The binder covers a broad surface of Enterococcus shikimate kinase: glycine-rich loops, a partly hydrophobic loop and the helices on either side. The starting design is a three-helix minibinder of 92 residues.

Target: MFAFKKKEQGRCIMTQIVLIGFMGAGKTAIGKSLAQKLQIPFLDTDQLIEKKVNLSIPKIFEEKGESFFRQQEKEVLNTIKDQSAVISTGGGIILSQESQALLATFANVVFLEVDIDTLVERIKSDANNIRPLFLTHTPEAFKQIYTDRLPLYQKASTLIVTNRGKSIEELTNEIILKVGV

Starting design: RRRRRRRRRLSRRQRRQLLEALRLFRALFRLSKAAASFFADPVFQFFLFADEVAKSGSERDEEKFERLARELIRMLRSAIARERRRRRRRRR

Predicted complex (target, then binder):
Amino acid sequence: MFAFKKKEQGRCIMTQIVLIGFMGAGKTAIGKSLAQKLQIPFLDTDQLIEKKVNLSIPKIFEEKGESFFRQQEKEVLNTIKDQSAVISTGGGIILSQESQALLATFANVVFLEVDIDTLVERIKSDANNIRPLFLTHTPEAFKQIYTDRLPLYQKASTLIVTNRGKSIEELTNEIILKVGV
Amino acid sequence: RRRRRRRRRLSRRQRRQLLEALRLFRALFRLSKAAASFFADPVFQFFLFADEVAKSGSERDEEKFERLARELIRMLRSAIARERRRRRRRRR
């Protein structure tokens, strides 16, 4: 069946899944798993920007500023919008109205939703008190930023998948099923 | 029997760098939520990477940690200085 319809559906088949979400939501791990299962490339917009500008992201912000970085996010999204790929994005991609508008033109924008407690649990080492160190010094600031971004992720997405109590494989299969690929 | 604590240990310098980055991030947030929001992802990612360094103990990862720590701290300090100058000019 697939072989006979390959040419017609192959011309229509552009499998494209954009992952958005807060840093630590699992975009890279789930994105690589998706790309492997779907046998399409995995792309990371932050890495593409660094290659394009030939600077690390922190250095881009220092030398060229946030507006320049947000413009690069938009340009990279536009460059890859017609490409079959699983695309992982930076956590702040929804902060620019121009990038929001561009995301709206993608067929599948998956918000990997994770609550803030689960995000902090991804800091797994307790022996060096890394997790308590983070929680003691930043909880209000980090929480406020998370809260401010949440409605922007929700508005930009075509599908919300909650990353709680699920394996990478389970999340991958859920996304494939719900997207319809 | 491997003791998990021996493999999870960051150096005293690495721990001070983590603490400094957090203190600077919090200070920036108090000065400007927008400026701090820009650094939220890099700061969180730095902590995730610190967890990997503590687990692996790899010399390559420790060198990367040192470079990222110095760069992030420098950037946060620069952002704070800019925001403090902005606030002084507004009060004119």
């Amino acid at each position: 069946m697939f072989a006979f319809k390959k040419k017609e559906q192959g011309r229509c088949i552009m499998t494209q899944i954009v992952l958005i979400g807060f840093m630590g939501a699992g975009k890279t791990a789930i994105g690589k798993s998706l790309a492997q299962k779907l046998q399409i490339p995995f792309l990371d917009t932050d890495q593409l920007i660094e290659k394009k500008v030939n600077l690390s992201i922190p250095k881009i912000f220092e030398e060229k500023g946030e507006s320049f970085f947000r413009q690069q996010e938009k340009e990279v999204l536009n460059t890859i919008k017609d490409q079959s790929a699983v695309i992982s994005t930076g956590g702040g991609i929804i902060l620019s109205q121009e990038s929001q508008a561009l995301l709206a033109t993608f067929a599948n924008v998956v918000f990997l939703e994770v609550d803030i407690d689960t995000l902090v649990e991804r800091i797994k080492s307790d022996a060096n008190n890394i997790r308590p160190l983070f929680l003691t010094h930043t909880p209000e600031a980090f929480k406020q930023i998370y809260t401010d971004r949440l409605p922007l992720y929700q508005k930009a997405s075509t599908l919300i998948v909650t990353n709680r109590g699920k394996s990478i494989e389970e999340l991958t299969n859920e996304i494939i099923l719900k997207v319809g690929v | 029997r491997r003791r998990r604590r021996r493999r999870r240990r960051l150096s005293r310098r690495q721990r001070r760098q983590l603490l400094e980055a957090l203190r600077l991030f919090r200070a920036l947030f108090r000065l400007s939520k927008a400026a701090a929001s820009f650094f939220a992802d890099p700061v969180f990612q730095f902590f995730l990477f610190a967890d990997e360094v503590a687990k692996s103990g790899s010399e390559r990862d420790e060198e990367k940690f040192e470079r990222l720590a110095r760069e992030l701290i420098r950037m946060l300090r620069s952002a704070i200085a800019r925001e403090r100058r902005r606030r002084r000019r507004r009060r004119r």

All structures and binding effects here are computed predictions, not laboratory measurements. Substitutions are always in the binder, and each mutant is built from and compared with the best design so far.

## Mutant 1: L22V+D41M+L48M

Leu22 in helix 1 touches target Leu133, Phe134, His137 and Thr138. In helix 2, Asp41 hydrogen-bonds to the target's Gly91 backbone and forms a salt bridge with its Arg149, while Leu48 meets target Arg122 and Ile123. The mutant ranks far lower. No reliable pose emerges; losing the salt bridge is a plausible cause, but is not isolated.

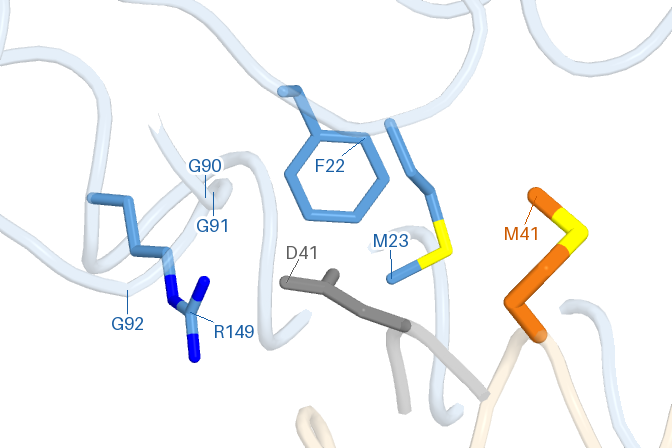
D41M near target Gly91 and Arg149, with the old side chain gray, the new one orange and target residues blue. The close-ups each come from a single predicted structure, whose polar contacts are dashed; the description keeps to bonds found in a majority of the models.

## Mutant 2: F29L+D51Q

Phe29 in helix 1 covers target Ala141, Gln144 and Ile145; Asp51 in helix 2 hydrogen-bonds to the target backbone at Lys124 and Ser125. Predicted affinity is lower. The binder shifts, Leu29 keeps only target Ala141, and Gln51 bonds to target Asp126 instead. Reduced hydrophobic cover or the lost backbone bonds could be responsible.

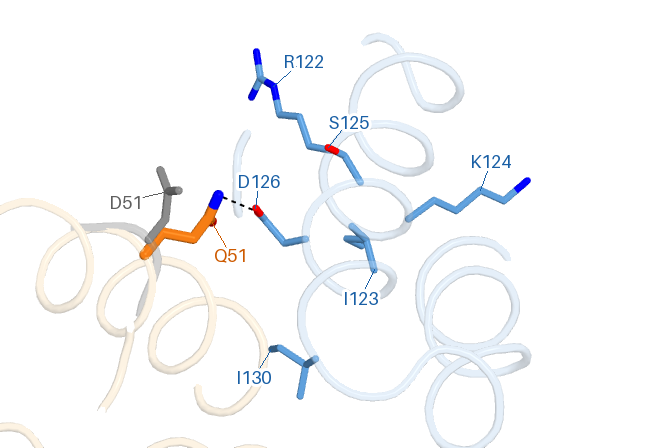
D51Q near target Lys124, Ser125 and Asp126.

## Mutant 3: R15L+L22Q+Q45F

Arg15 in helix 1 bonds to the target's Asn128 backbone, Leu22 lies against target Leu133 and Phe134, and Gln45 in helix 2 touches target Met23. This combination ranks lower. Its placement is uncertain, so contacts cannot explain why.

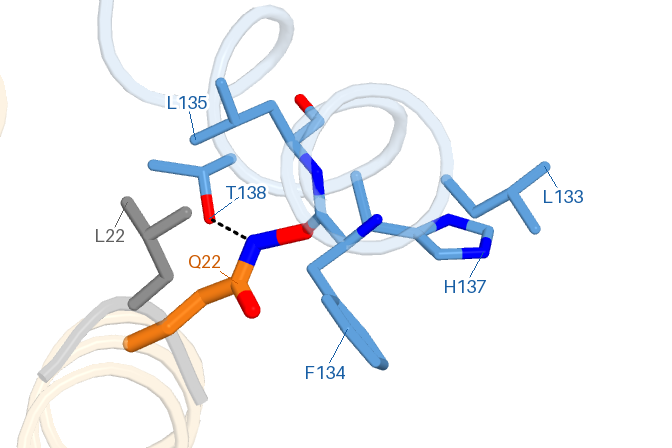
L22Q near target Leu133, Phe134 and Thr138.

## Mutant 4: Q17R+F38D+D51E

Gln17 in helix 1 has no lasting contact, Phe38 in helix 2 touches target Phe61 and Glu66, and Asp51 holds the target backbone. Predicted affinity is lower, with no dependable pose. Asp38 might repel target Glu66, or the longer Glu51 might miss the backbone bonds.

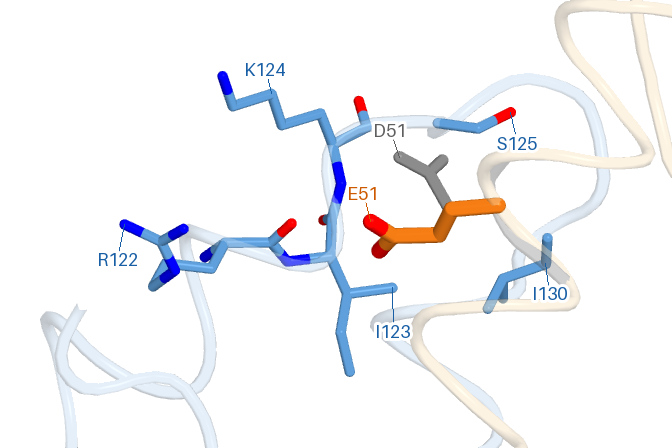
D51E, overlaid on the earlier pose, near target Lys124 and Ser125.

## Mutant 5: R8Y+F47M+S78K

Arg8 in the opening loop touches target Ala127 and Asn128, Phe47 in helix 2 meets target Ile130 and Phe134, and Ser78 in helix 3 has no steady partner. The ranking is about unchanged, and the starting design stays. Tyr8 moves to target Asn129, Met47 keeps only target Phe134, and Lys78 bonds to the target's Glu62 backbone. Gains and losses may cancel.

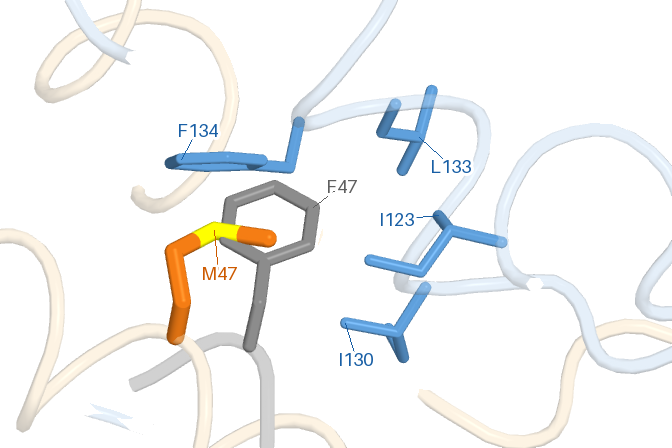
F47M near target Ile130 and Phe134.

## Mutant 6: L18F+S37N+F38Y+L48R

Leu18 in helix 1 grazes target Leu133. In helix 2, Ser37 meets target Ile145 and Arg149, Phe38 target Phe61 and Glu66, and Leu48 target Arg122 and Ile123. The mutant ranks higher, and all four substitutions carry forward.

In a shifted pose, Phe18 rests on target Ile130 and Leu133, and Asn37 adds a side-chain hydrogen bond to target Arg149. Tyr38 reaches target Leu95 and bonds through its backbone to target Arg70, while Arg48 has no steady contact. The added packing and bonds probably help, though their shares are unknown.

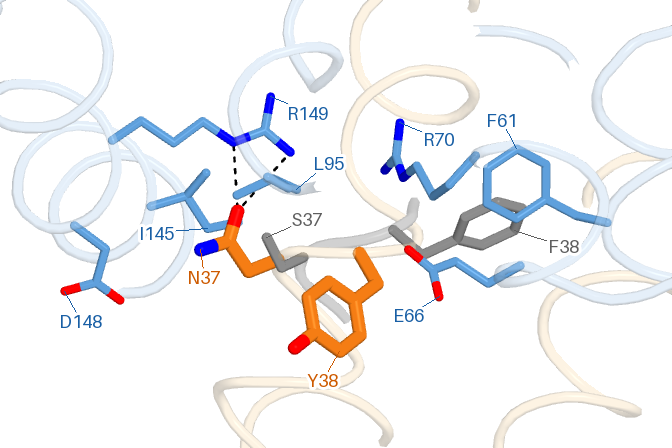
S37N+F38Y near target Glu66, Arg70, Leu95 and Arg149.

## Mutant 7: R15I+Y38F+F44M+R74H

Arg15 now bonds to the target's Asn129 backbone, and Tyr38 touches target Glu66 and Leu95. Phe44 in helix 2 sits among target Phe22, Met23, Phe142 and Ile145; Arg74 in helix 3 pairs with target Glu62. Predicted affinity is far lower. Ile15 and His74 largely disengage, Phe38 meets target Phe61 and Glu66, and Met44 touches only target Phe134 and Phe142. Lost polar bonds and poorer hydrophobic filling may both contribute.

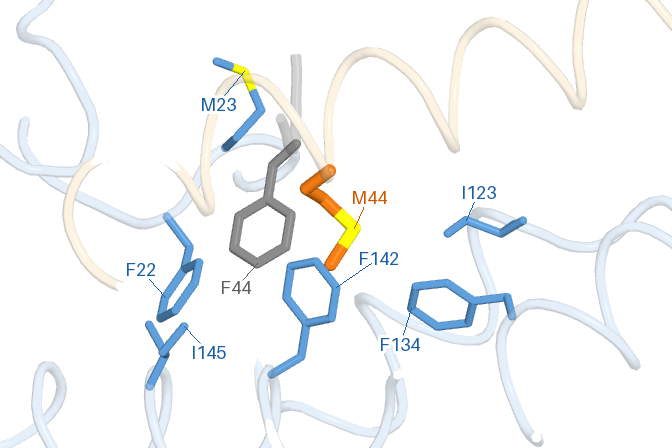
F44M near target Phe22, Met23, Phe134 and Phe142.

## Mutant 8: D41Q+P42W

Asp41 links the target's Gly92 backbone and Arg149; neighboring Pro42 touches target Ile57 and Phe61. The pair ranks far lower and cannot be placed reliably. Both mutants lacking Asp41 fall sharply, suggesting that its charge matters, although tryptophan's bulk could also interfere.

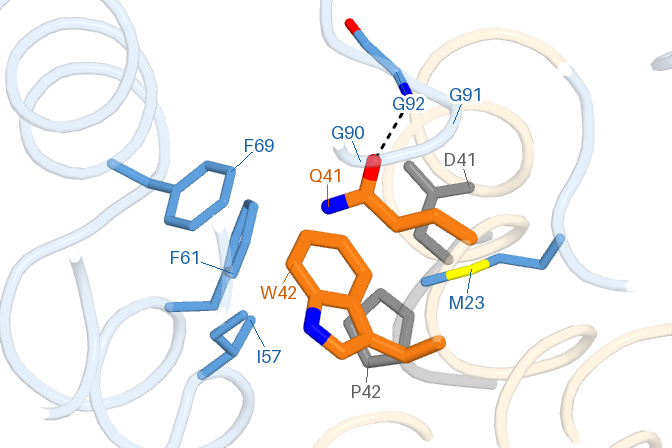
D41Q+P42W near target Ile57, Phe61 and Gly92.

## Mutant 9: L22Q+Y38G

Leu22 contacts target Leu133, His137 and Thr138, while Tyr38 lies against target Glu66 and Leu95. Predicted affinity is higher, making this the best design so far.

Gln22 hydrogen-bonds to target Thr138 and the backbones of target Leu133 and Leu135, which a leucine side chain cannot do. Gly38 retains the backbone bond to target Arg70, suggesting the ring is dispensable. L22Q also appears in mutant 3, so that loss may reflect its companion substitutions or the earlier background.

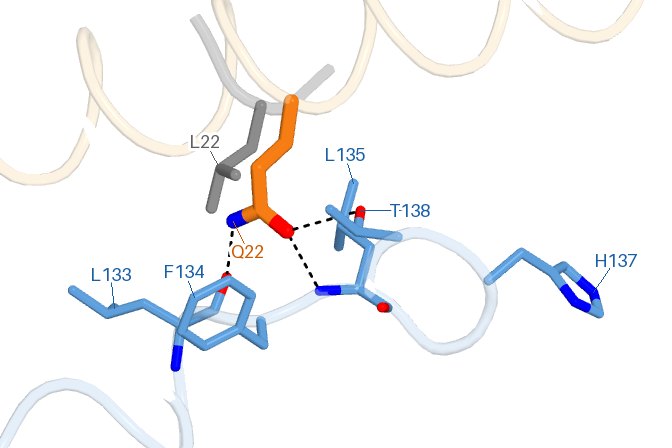
L22Q near target Leu133, Leu135 and Thr138.

## Mutant 10: R26L+F44L

Arg26 in helix 1 lies along target Leu135, His137 and Thr138; Phe44 touches target Phe22, Met23, Ile123 and Phe142. This mutant ranks higher, and both substitutions stay. Leu26 retains target Leu135 and His137, and Leu44 keeps the ring's partners, so aromaticity appears unnecessary there. Binder Arg48 also no longer sits close to target Arg122, which may ease repulsion.

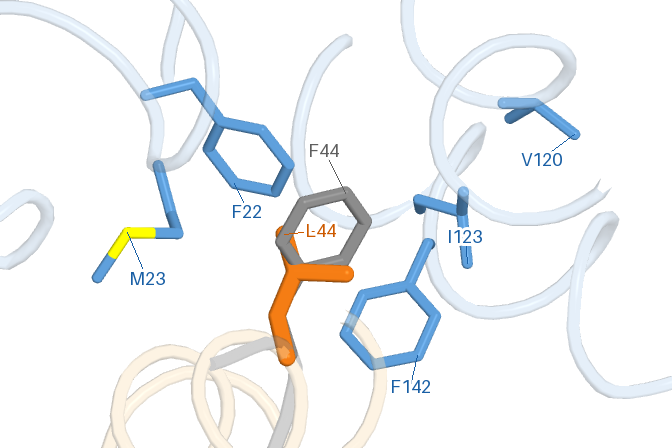
F44L near target Phe22, Met23, Ile123 and Phe142.

## Mutant 11: N37S+F39Y

Asn37 bonds to target Arg149, and Phe39 in helix 2 touches target Phe61 and Glu66. Predicted affinity holds about level, so neither is adopted. Ser37 loses the side-chain bond but keeps the backbone one, and Tyr39 keeps the same partners. New bonds from binder Arg82 to the target's Phe61 and Glu62 backbones may compensate.

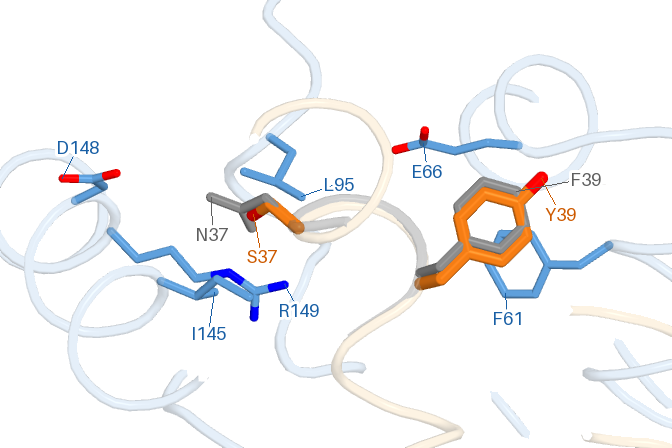
N37S+F39Y near target Phe61, Glu66 and Arg149.

## Mutant 12: G38A+P42F+Q45R

Gly38 bonds to target Arg70, Pro42 touches target Ile57, and Gln45 meets target Met23. The mutant ranks about the same and is set aside. Phe42 adds target Phe61 and Phe69, Ala38 touches target Glu66, and Arg45 forms a salt bridge with target Asp46. Lost packing elsewhere, and binder Arg48 again nearing target Arg122, may offset these gains.

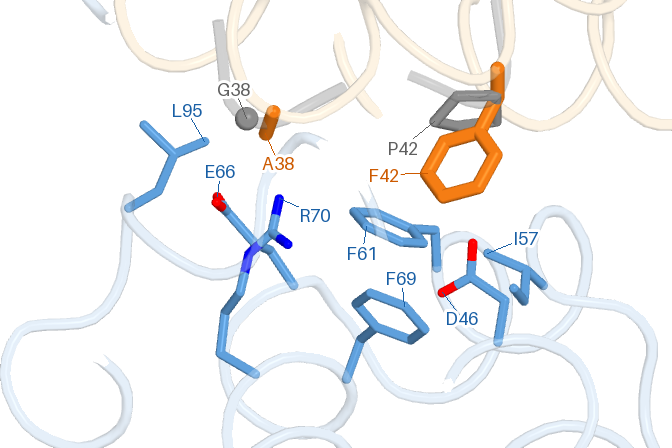
G38A+P42F near target Ile57, Phe61, Glu66 and Phe69.

## Mutant 13: P42N+E71W

Pro42 rests on target Ile57; Glu71 in helix 3 bonds to target Ser56 and touches target Lys59. With predicted affinity essentially unchanged, neither is kept. Asn42 meets target Phe61, and Trp71 spreads over target Pro58, Lys59 and Glu62. That may merely replace contacts lost by binder Leu72 and Arg74.

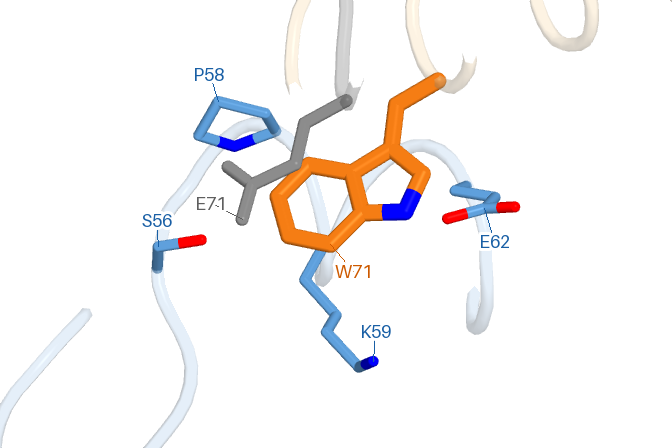
E71W near target Ser56, Pro58, Lys59 and Glu62.

## Mutant 14: V43P+A50I

In helix 2, Val43 touches target Phe142 and Ala50 just reaches target Ile130. The ranking is similar, leaving the best design so far in place. Ile50 settles against target Ile130 while Pro43 nearly loses target Phe142, apparently an even trade.

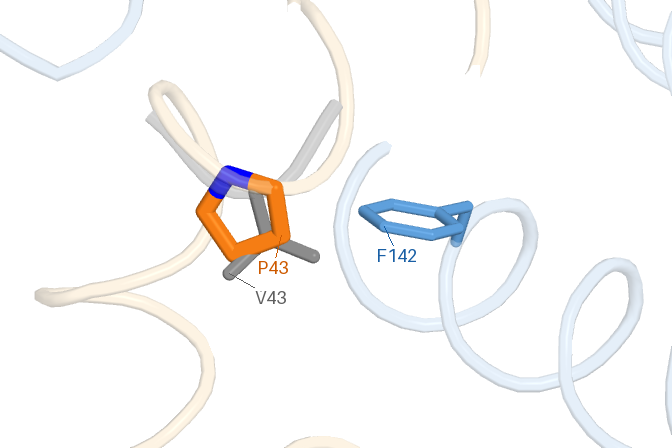
V43P near target Phe142.

## Mutant 15: F39Y+L72V+R74A

Phe39 touches target Phe61 and Glu66; in helix 3, Leu72 meets target Pro58 and Arg74 target Glu62. Predicted affinity is higher, and all three carry forward.

Tyr39 and Val72 keep their predecessors' partners, while Ala74 only brushes target Glu62. Binder Asp41 and Ser78 gain bonds to the target backbone at Gly91 and Glu62, respectively. F39Y brings no net gain alongside N37S, so the smaller helix 3 side chains may be what improves the fit, though this is not isolated.

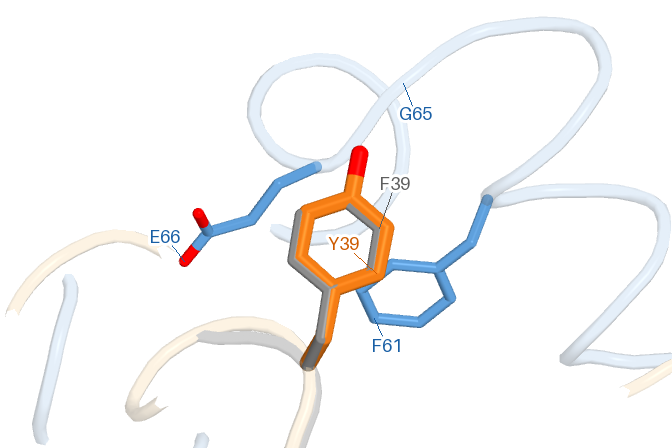
F39Y near target Phe61, Gly65 and Glu66.

## The resulting design

Mutant 15 is the overall best. It carries L18F+L22Q+R26L+S37N+F38G+F39Y+F44L+L48R+L72V+R74A and ranks far higher than the start, with a confidently predicted interface.

Final design: RRRRRRRRRLSRRQRRQFLEAQRLFLALFRLSKAAANGYADPVLQFFRFADEVAKSGSERDEEKFERLAREVIAMLRSAIARERRRRRRRRR

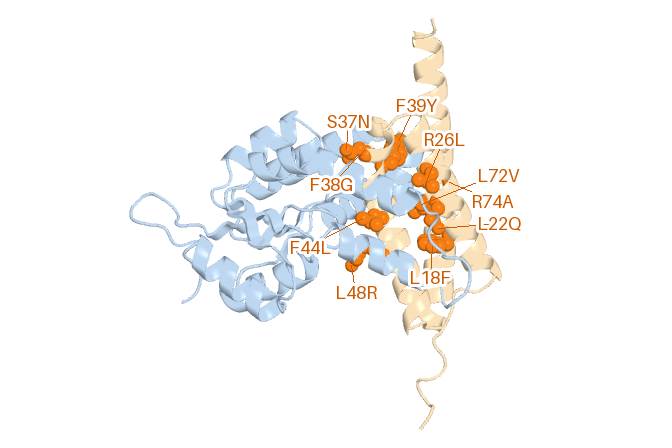
The final complex, with the target pale blue, the binder pale orange and side chains that differ from the start as orange spheres.

## What this target wants

The predictions favor a polar center on helix 2: Asp41 between the target's Gly91–Gly92 backbone and Arg149, with binder Asn37 also engaging that arginine. Binder position 38 needs no side chain to bond to target Arg70.

Around this center they favor hydrophobic cover. Binder Leu44 meets target Phe22, Met23 and Phe142, while binder Phe18, Phe25, Phe29 and Phe47 cover the target stretch from Leu133 to Ile145. Among them, binder Gln22 offers an amide to the target's loop backbone. On the other flank, binder Tyr39, Val72 and Met75 cover target Pro58 and Phe61, and alanine suffices at binder position 74.

The predictions disfavor combinations that remove Asp41, put an acid at binder position 38, replace Asp51 or shrink Phe29, though none of these is tested alone. Extra bulk at binder positions 42, 50 and 71 adds local contacts without raising predicted affinity in the combinations tried.